Engineer: The target is the DNA repair protein RecO from Gammaproteobacteria, possibly just one domain of it.

Target sequence: MMRNEVLHGYMIHHRKYREKSHIVHLFTQEYGRVDGILRQTPPPQYQPIRLQATGKSELKNFTKLEILNQPVFFFGDAFFAGFYLNEIVLRLCPLEEAMPQTFEQYQLTLLQLQQLSSHENPDFHEKIAA

Starting minibinder: MSEIAKIIARIVRLEVELVALREEGEERDRIVEDLAKRRRRVFRRVGISPGSSLEAEIERILKSIVQ

The predicted pose of the binder on its target:
């Protein structure tokens, strides 16, 4: 049972649900994968967020969403790598089980993708030569 | 190793570790197959061919670290 539980993490997938709601799949520091209903525009993926979760079921009610950094842009290779990373977490991480080492690696990986994308300076041709 | 190759190696290591934690069975096999298709698309996109020396080297290094 979560009761206004403060969560920190990332939105990894979302879909529309009814007229003005979304089902949102999160990867969180405190509880690992958490799913819930959000009654506002969902946050972008790859952005750290904070929110509150309430509920007993595997589908929580999310409130008080806050996006914690400036927008970042993932281009080209970084975009595809990020999508693959999120699918790994979505499909392989159990619901509501904290995974602190995995979460740390997820964050490090996103930061590296962000840095690569921000420079827009691909070393693509160099890695092909191997 | 290029920057993107290093990042992809980290993602592959994470996949391998998480798969090892899942209970064996049909569900896990289906997930692994779906993720392999995704991985192949990413490799193709960034220029890492299936069976290439670069792909094999990444997998060898990751296997030795995980063991």
């Amino acid at each position: 049972m979560m009761r206004n539980e403060v969560l920190h993490g990332y939105m990894i997938h979302h879909r529309k649900y009814r007229e003005k709601s979304h089902i949102v799949h999160l990867f969180t520091q405190e509880y690992g994968r958490v799913d819930g209903i959000l009654r506002q525009t969902p946050p972008p993926q790859y952005q750290p967020i904070r929110l509150q979760a309430t509920g007993k079921s595997e589908l929580k009610n999310f409130t008080k969403l806050e996006i914690l950094n400036q927008p970042v842009f993932f281009f080209g290779d970084a975009f595809f790598a990020g999508f693959y990373l999120n699918e790994i977490v979505l499909r392989l991480c159990p619901l509501e089980e904290a995974m602190p080492q995995t979460f740390e690696q997820y964050q490090l990986t996103l930061l590296q993708l962000q840095q690569l994308s921000s420079h827009e300076n691909p070393d693509f041709h160099e890695k092909i030569a191997a | 190793m290029s920057e993107i190759a290093k990042i992809i190696a980290r993602i592959v290591r994470l996949e391998v570790e998480l798969v090892a934690l899942r209970e064996e069975g049909e569900e896990r096999d289906r997930i692994v197959e779906d993720l392999a298709k995704r991985r192949r698309r990413v490799f193709r996109r960034v220029g890492i061919s299936p069976g290439s020396s670069l792909e094999a080297e990444i997998e060898r290094i990751l296997k030795s670290i995980v063991q």

Analyst: All structures and binding effects here are computed, and none of these binders has been made or tested.

Engineer: The first trial is E23P+L62I, in a binder loop and helix 3. Neither original residue keeps steady contact with the target. What happens?

Analyst: Predicted affinity is essentially unchanged. The replacements also stay off the target, which probably explains it. The starting design remains the current lead.

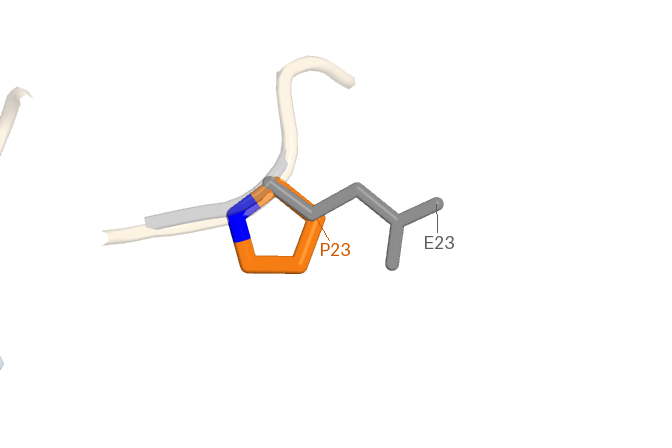
E23P has no target residue close enough to draw; close-ups show old side chains in gray, new ones in orange and target residues in blue. In every panel, a dashed line is a polar contact in that particular model; the discussion ignores those that don't recur across predictions.

Engineer: What about R38Y+S53N? On binder helix 2, R38 forms a salt bridge with target E87, while S53 makes no steady contact.

Analyst: The predicted effect is neutral, so neither is kept. Y38 lies against target F83, Y84 and E87, and binder R22 gains a hydrogen bond to the backbone of target R91. Aromatic packing may offset the lost charge pair.

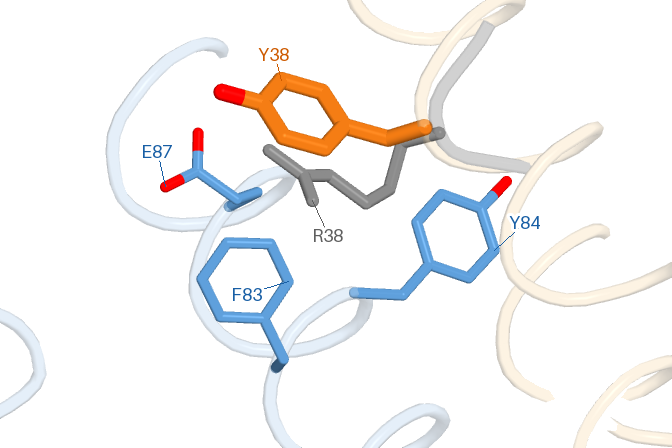
R38Y beside target F83, Y84 and E87.

Engineer: Next is I7Q+D34L. I7, on binder helix 1, touches target Q112, L113 and L116, and binder D34 pairs with target R91.

Analyst: The modelled interface holds about level, and the current lead stays. Q7 loses target L116, which binder E3 picks up, and binder R10 loses its bond to target Q112. L34 still rests against target R91, suggesting that this salt bridge is dispensable.

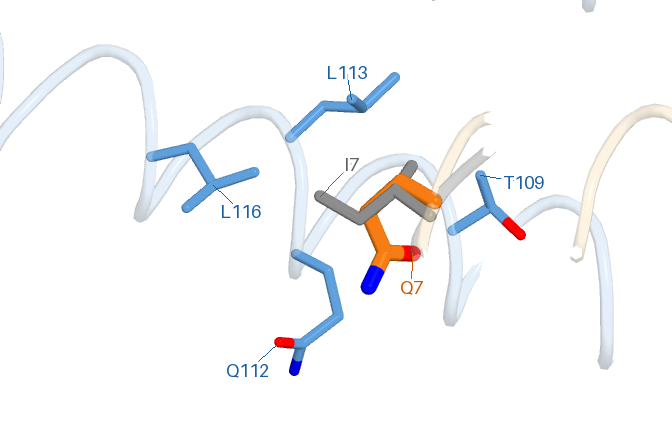
I7Q with target T109, Q112, L113 and L116.

Engineer: And L18M+R38E+R39M? Binder L18 contacts target L92, C93 and T102, R38 pairs with target E87, and R39 leans on target Y84.

Analyst: A large predicted loss rules it out. The binder has no reliable placement, so new contacts cannot be read. E38 could repel target E87, but any of the mutations may contribute.

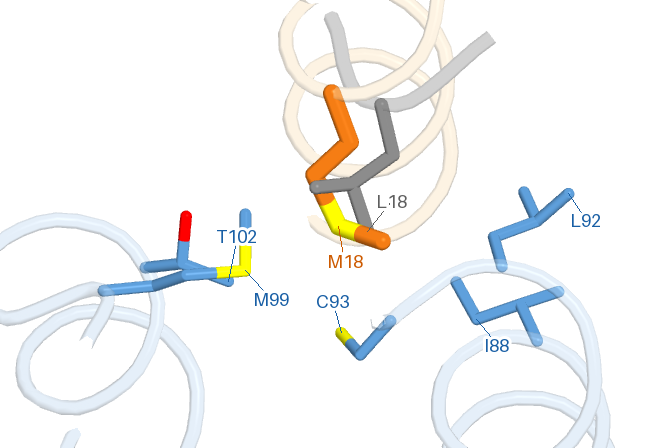
L18M near target I88, L92, C93, M99 and T102.

Engineer: How does V12R+R22E+R39S fare? Binder V12 grazes target Y84, R39 rests on that ring, and loop residue R22 lies against target L92.

Analyst: Predicted affinity decreases, and the set is dropped. R12 and S39 both contact target Y84, but E22 hardly reaches target L92. The shorter glutamate may cover that leucine less well than arginine does.

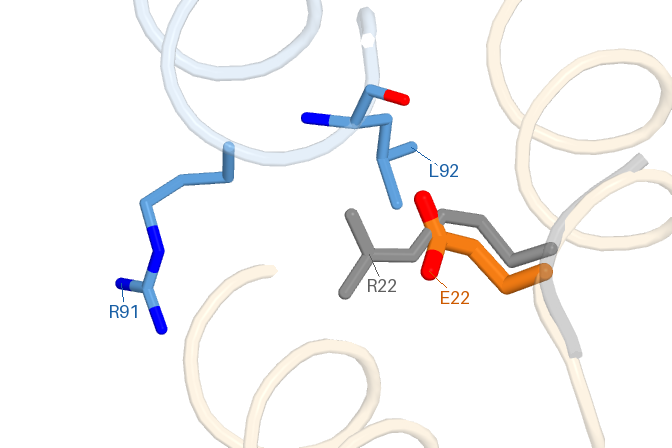
R22E beside target R91 and L92.

Engineer: Consider R10Q+V12A, both on helix 1. Binder R10 hydrogen-bonds to target Q105 and Q112 and touches T109; V12 only brushes target Y84.

Analyst: This is a predicted gain and becomes the current lead. Q10 keeps just the bond to target Q112, and A12 still brushes Y84. Binder I8 gains target A81 and binder R22 bonds to the target R91 backbone, while binder I7 and L18 lose target L116 and T102, respectively. These exchanges offer no clear explanation, though alanine's preference for helices may help.

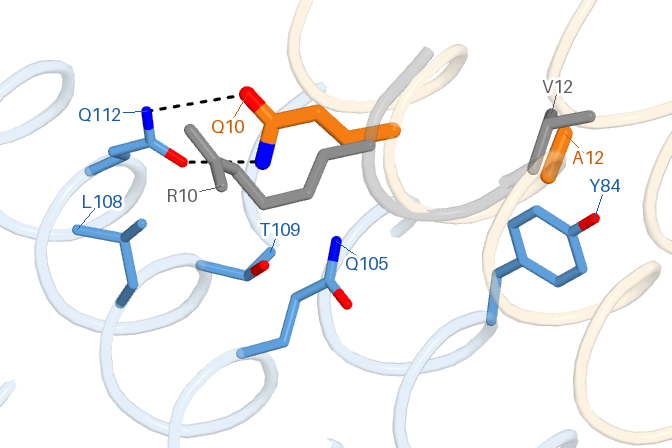
R10Q and V12A with target Y84, Q105, L108, T109 and Q112.

Engineer: On that background, what does L18T+V19I+R38W do? Binder L18 touches target L92 and C93, and V19 touches L92. R38 now lies on target F83 and Y84 while pairing with E87.

Analyst: The modelled interface deteriorates, so these are discarded. T18 and I19 touch only target L92, W38 contacts target F83 and E87, and binder L14 loses target I88. A small, polar threonine may suit this hydrophobic patch poorly, though its effect is not isolated.

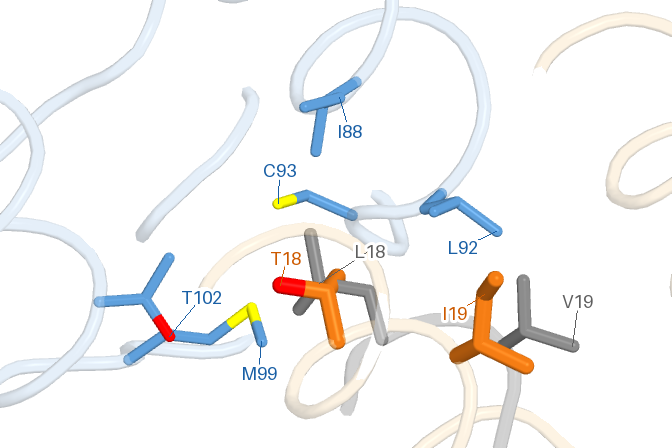
L18T and V19I facing target I88, L92, C93, M99 and T102.

Engineer: Now I4D+Q10V+L18R. Binder I4 sits against target D77 and L116, Q10 bonds to target Q112, and L18 covers target L92 and C93.

Analyst: The predicted effect is strongly negative, with no dependable binding pose, and nothing carries forward. Plausibly the new charges are to blame: D4 would neighbour the target's acidic D77, and R18 would face a nonpolar surface.

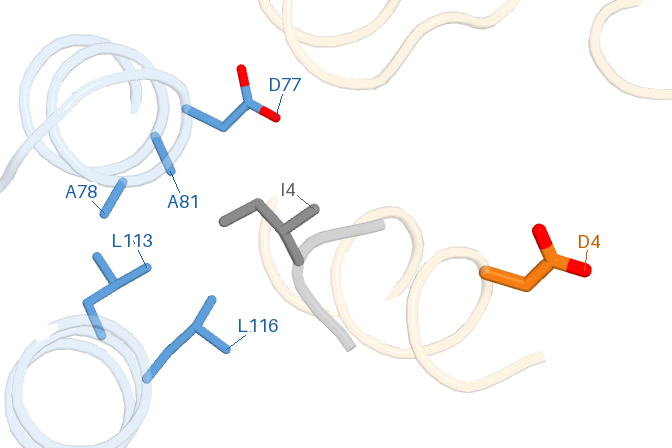
I4D, laid onto the earlier design's pose, with target D77, A78, A81, L113 and L116.

Engineer: What of I11L+E23P+R38L? Binder I11 meets target A81, Y84, L85 and T109. E23 makes no steady contact, and R38 has its salt bridge to target E87 alongside F83 and Y84.

Analyst: Predicted affinity increases, and all three enter the current lead. L11 concentrates on target Y84 and L85, L38 nestles against target F83, Y84 and E87, and P23 stays clear. Binder L14 gains target Q105, while binder Q10 and R22 lose their hydrogen bonds and L18 loses target C93. The leucines may fit better around the target's aromatic rings, but the credit cannot be divided.

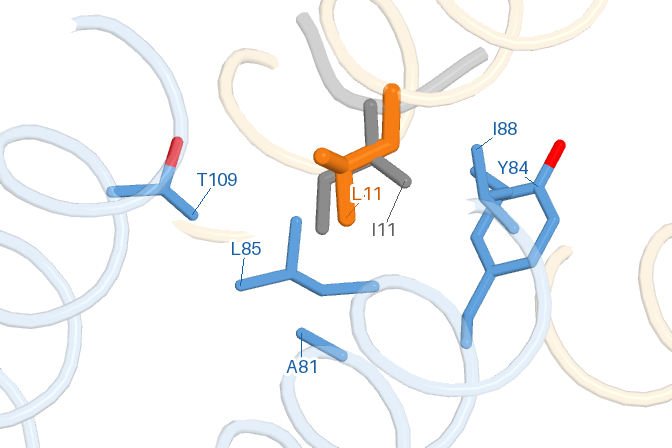
I11L among target A81, Y84, L85, I88 and T109.

Engineer: Take E3R+D34E. Binder E3 touches target L116, and D34 forms the salt bridge with target R91.

Analyst: There is no appreciable predicted change, and the current lead stands. R3 and E34 preserve those interactions, which may be why, although binder R30 now comes near the like-charged target R91.

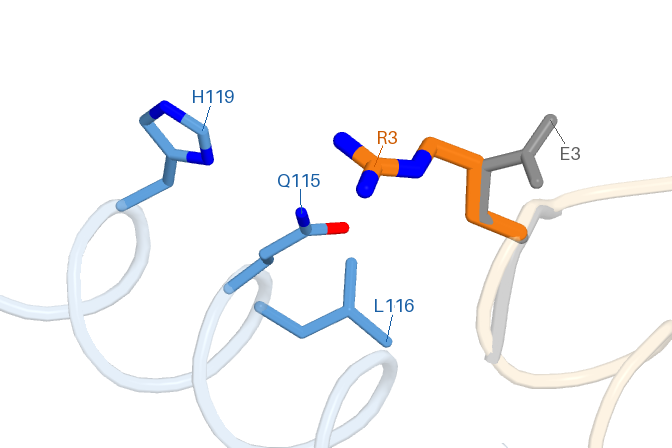
E3R beside target Q115, L116 and H119.

Engineer: How about I7Y+L18M+V46E? Binder I7 contacts target Q112 and L113, L18 contacts target L92, and V46, on helix 2, contacts target D77.

Analyst: The modelled interface deteriorates sharply, so the set is rejected. Y7 adds target L116, and M18 spreads across target I88, L92, C93, M99 and T102. However, E46 puts a negative charge beside target D77. That repulsion, or crowding by the larger residues, may outweigh the added contact.

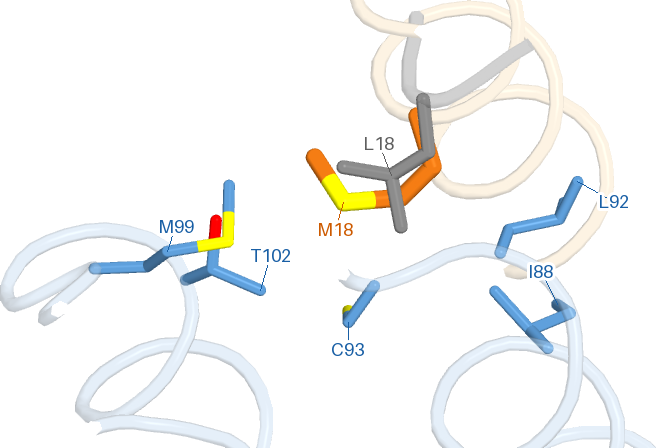
L18M with target I88, L92, C93, M99 and T102.

Engineer: And I8V+D29R? Binder I8 rests on target A81 and Y84, while D29, on helix 2, has no steady partner.

Analyst: The predicted effect is positive, making this the current lead. V8 keeps the same partners, R29 stays off the target, and binder V42 gains contact with target F80. A smaller residue at position 8 may let the helices settle closer, though R29 could contribute indirectly.

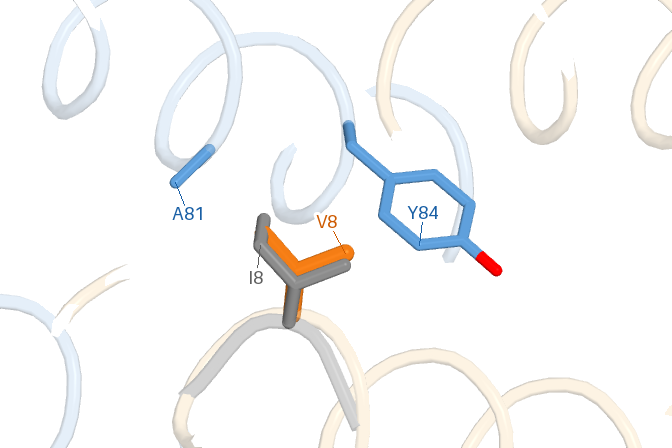
I8V against target A81 and Y84.

Engineer: What follows from E15L+D34Q+R45W? Binder E15 hydrogen-bonds to target Y84 and touches I88, D34 pairs with target R91, and R45 lies on target F80.

Analyst: A predicted loss follows, and none is retained. L15 contacts target Y84, I88 and L92 but cannot bond to the tyrosine hydroxyl. Q34 hydrogen-bonds to target R91, and W45 rests on target F80, which binder V42 loses. Since D34L was tolerated earlier, the changes at 15 and 45 are likelier causes.

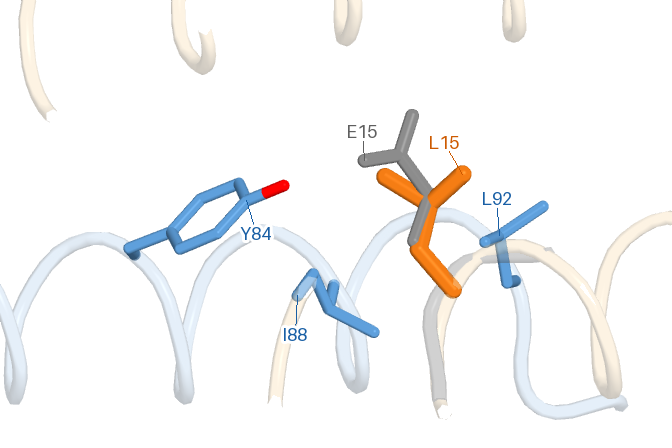
E15L with target Y84, I88 and L92.

Engineer: Next comes L11Y+L21M, on helix 1. Binder L11 sits against target Y84 and L85, and L21 just skims target M99.

Analyst: Predicted affinity falls steeply, leaving the current lead in place. The binder adopts a different pose, with Y11 on target Y84 and I88 and M21 making no steady contact. Tyrosine is probably too bulky for the space leucine fills.

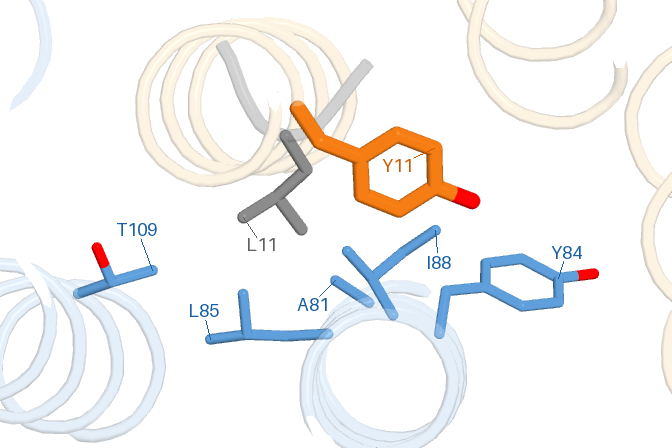
L11Y near target A81, Y84, L85, I88 and T109.

Engineer: What about V8Y+Q10N? Binder V8 contacts target A81 and Y84, while Q10 now only grazes target Q105 and Q112.

Analyst: The predicted loss is large, and the pair is set aside. Y8 bonds to the backbone of target D77 and A81 and touches F80, while N10 skims target Q105. Binder E3 and I4 lose target L116 and A78, respectively, suggesting that the ring displaces the start of helix 1.

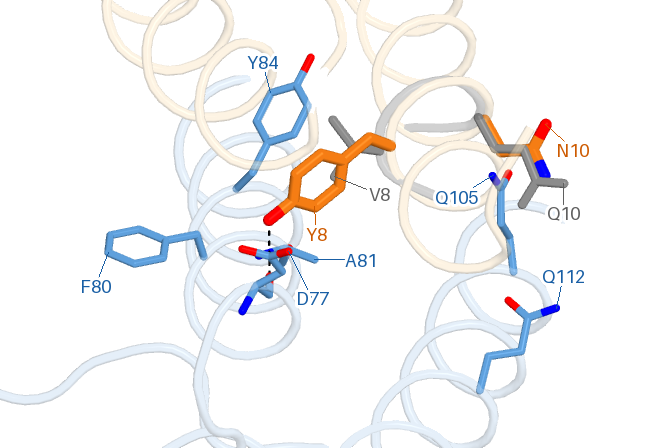
V8Y and Q10N with target D77, F80, A81, Y84, Q105 and Q112.

Engineer: And L11D+L35Y+R45Y? Binder L11 touches target Y84 and L85, L35 on helix 2 touches target E87 and L92, and R45 touches target F80.

Analyst: The predicted effect is heavily negative, so these are dropped. D11 and Y45 keep the old partners. Y35 adds target I88 and R91 and bonds to the E87 backbone, while binder I31 loses target R91. Burying aspartate against hydrophobic residues is a likely cost, though the tyrosines may share the blame.

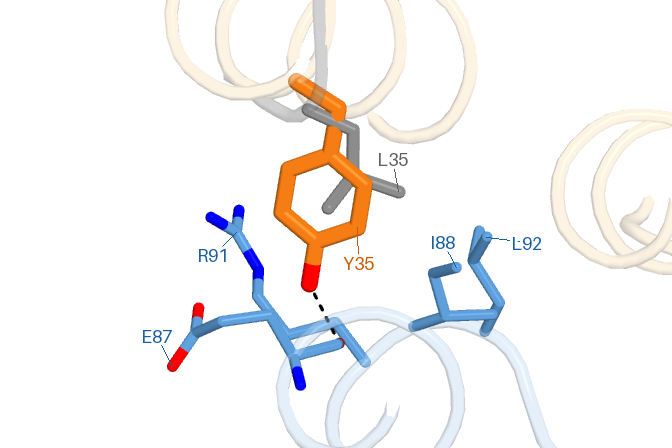
L35Y beside target E87, I88, R91 and L92.

Engineer: Which design is best overall?

Analyst: The current lead, carrying I8V+R10Q+I11L+V12A+E23P+D29R+R38L. It shows a large predicted gain over the start and a confidently modelled interface.

Final sequence: MSEIAKIVAQLARLEVELVALRPEGEERRRIVEDLAKLRRRVFRRVGISPGSSLEAEIERILKSIVQ

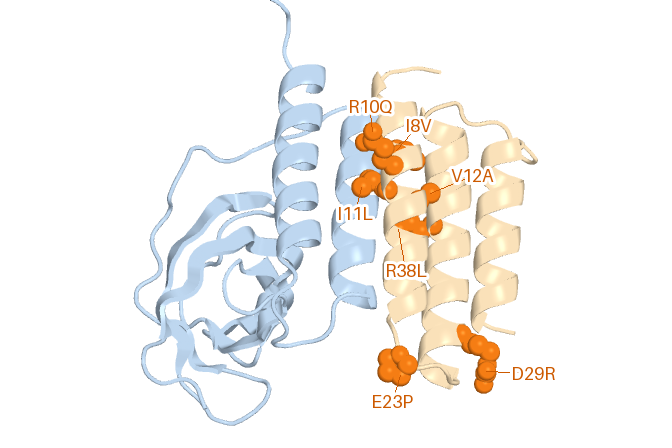
The whole final complex, with the target in pale blue, the binder in pale orange and side chains that differ from the start as orange spheres.

Engineer: So what does this target want from a binder?

Analyst: The predictions favor two helices presenting mostly compact hydrophobic side chains. On binder helix 1, I4 and I7 cover target L116 and L113, respectively, V8 and L11 fit around target A81, Y84 and L85, and L14, L18 and V19 cover target I88 and L92. On binder helix 2, I31 and L35 also meet target L92, while L38 and V42 lie against target F80, F83 and Y84.

Binder E15 supplies a hydrogen bond to target Y84 that seems worth keeping, and the long arginines at binder 22, 39 and 45 rest on target L92, Y84 and F80. Salt bridges to target E87 and R91 appear optional.

The predictions argue against tyrosine at binder 8 or 11, charges at 11 or 18, and acids at 4, 38 or 46, near the target's own acids. Every variant replacing binder L18 also shows a predicted loss. Because mutations come in groups, these assignments remain inferences, but close fit appears to matter more than added contact.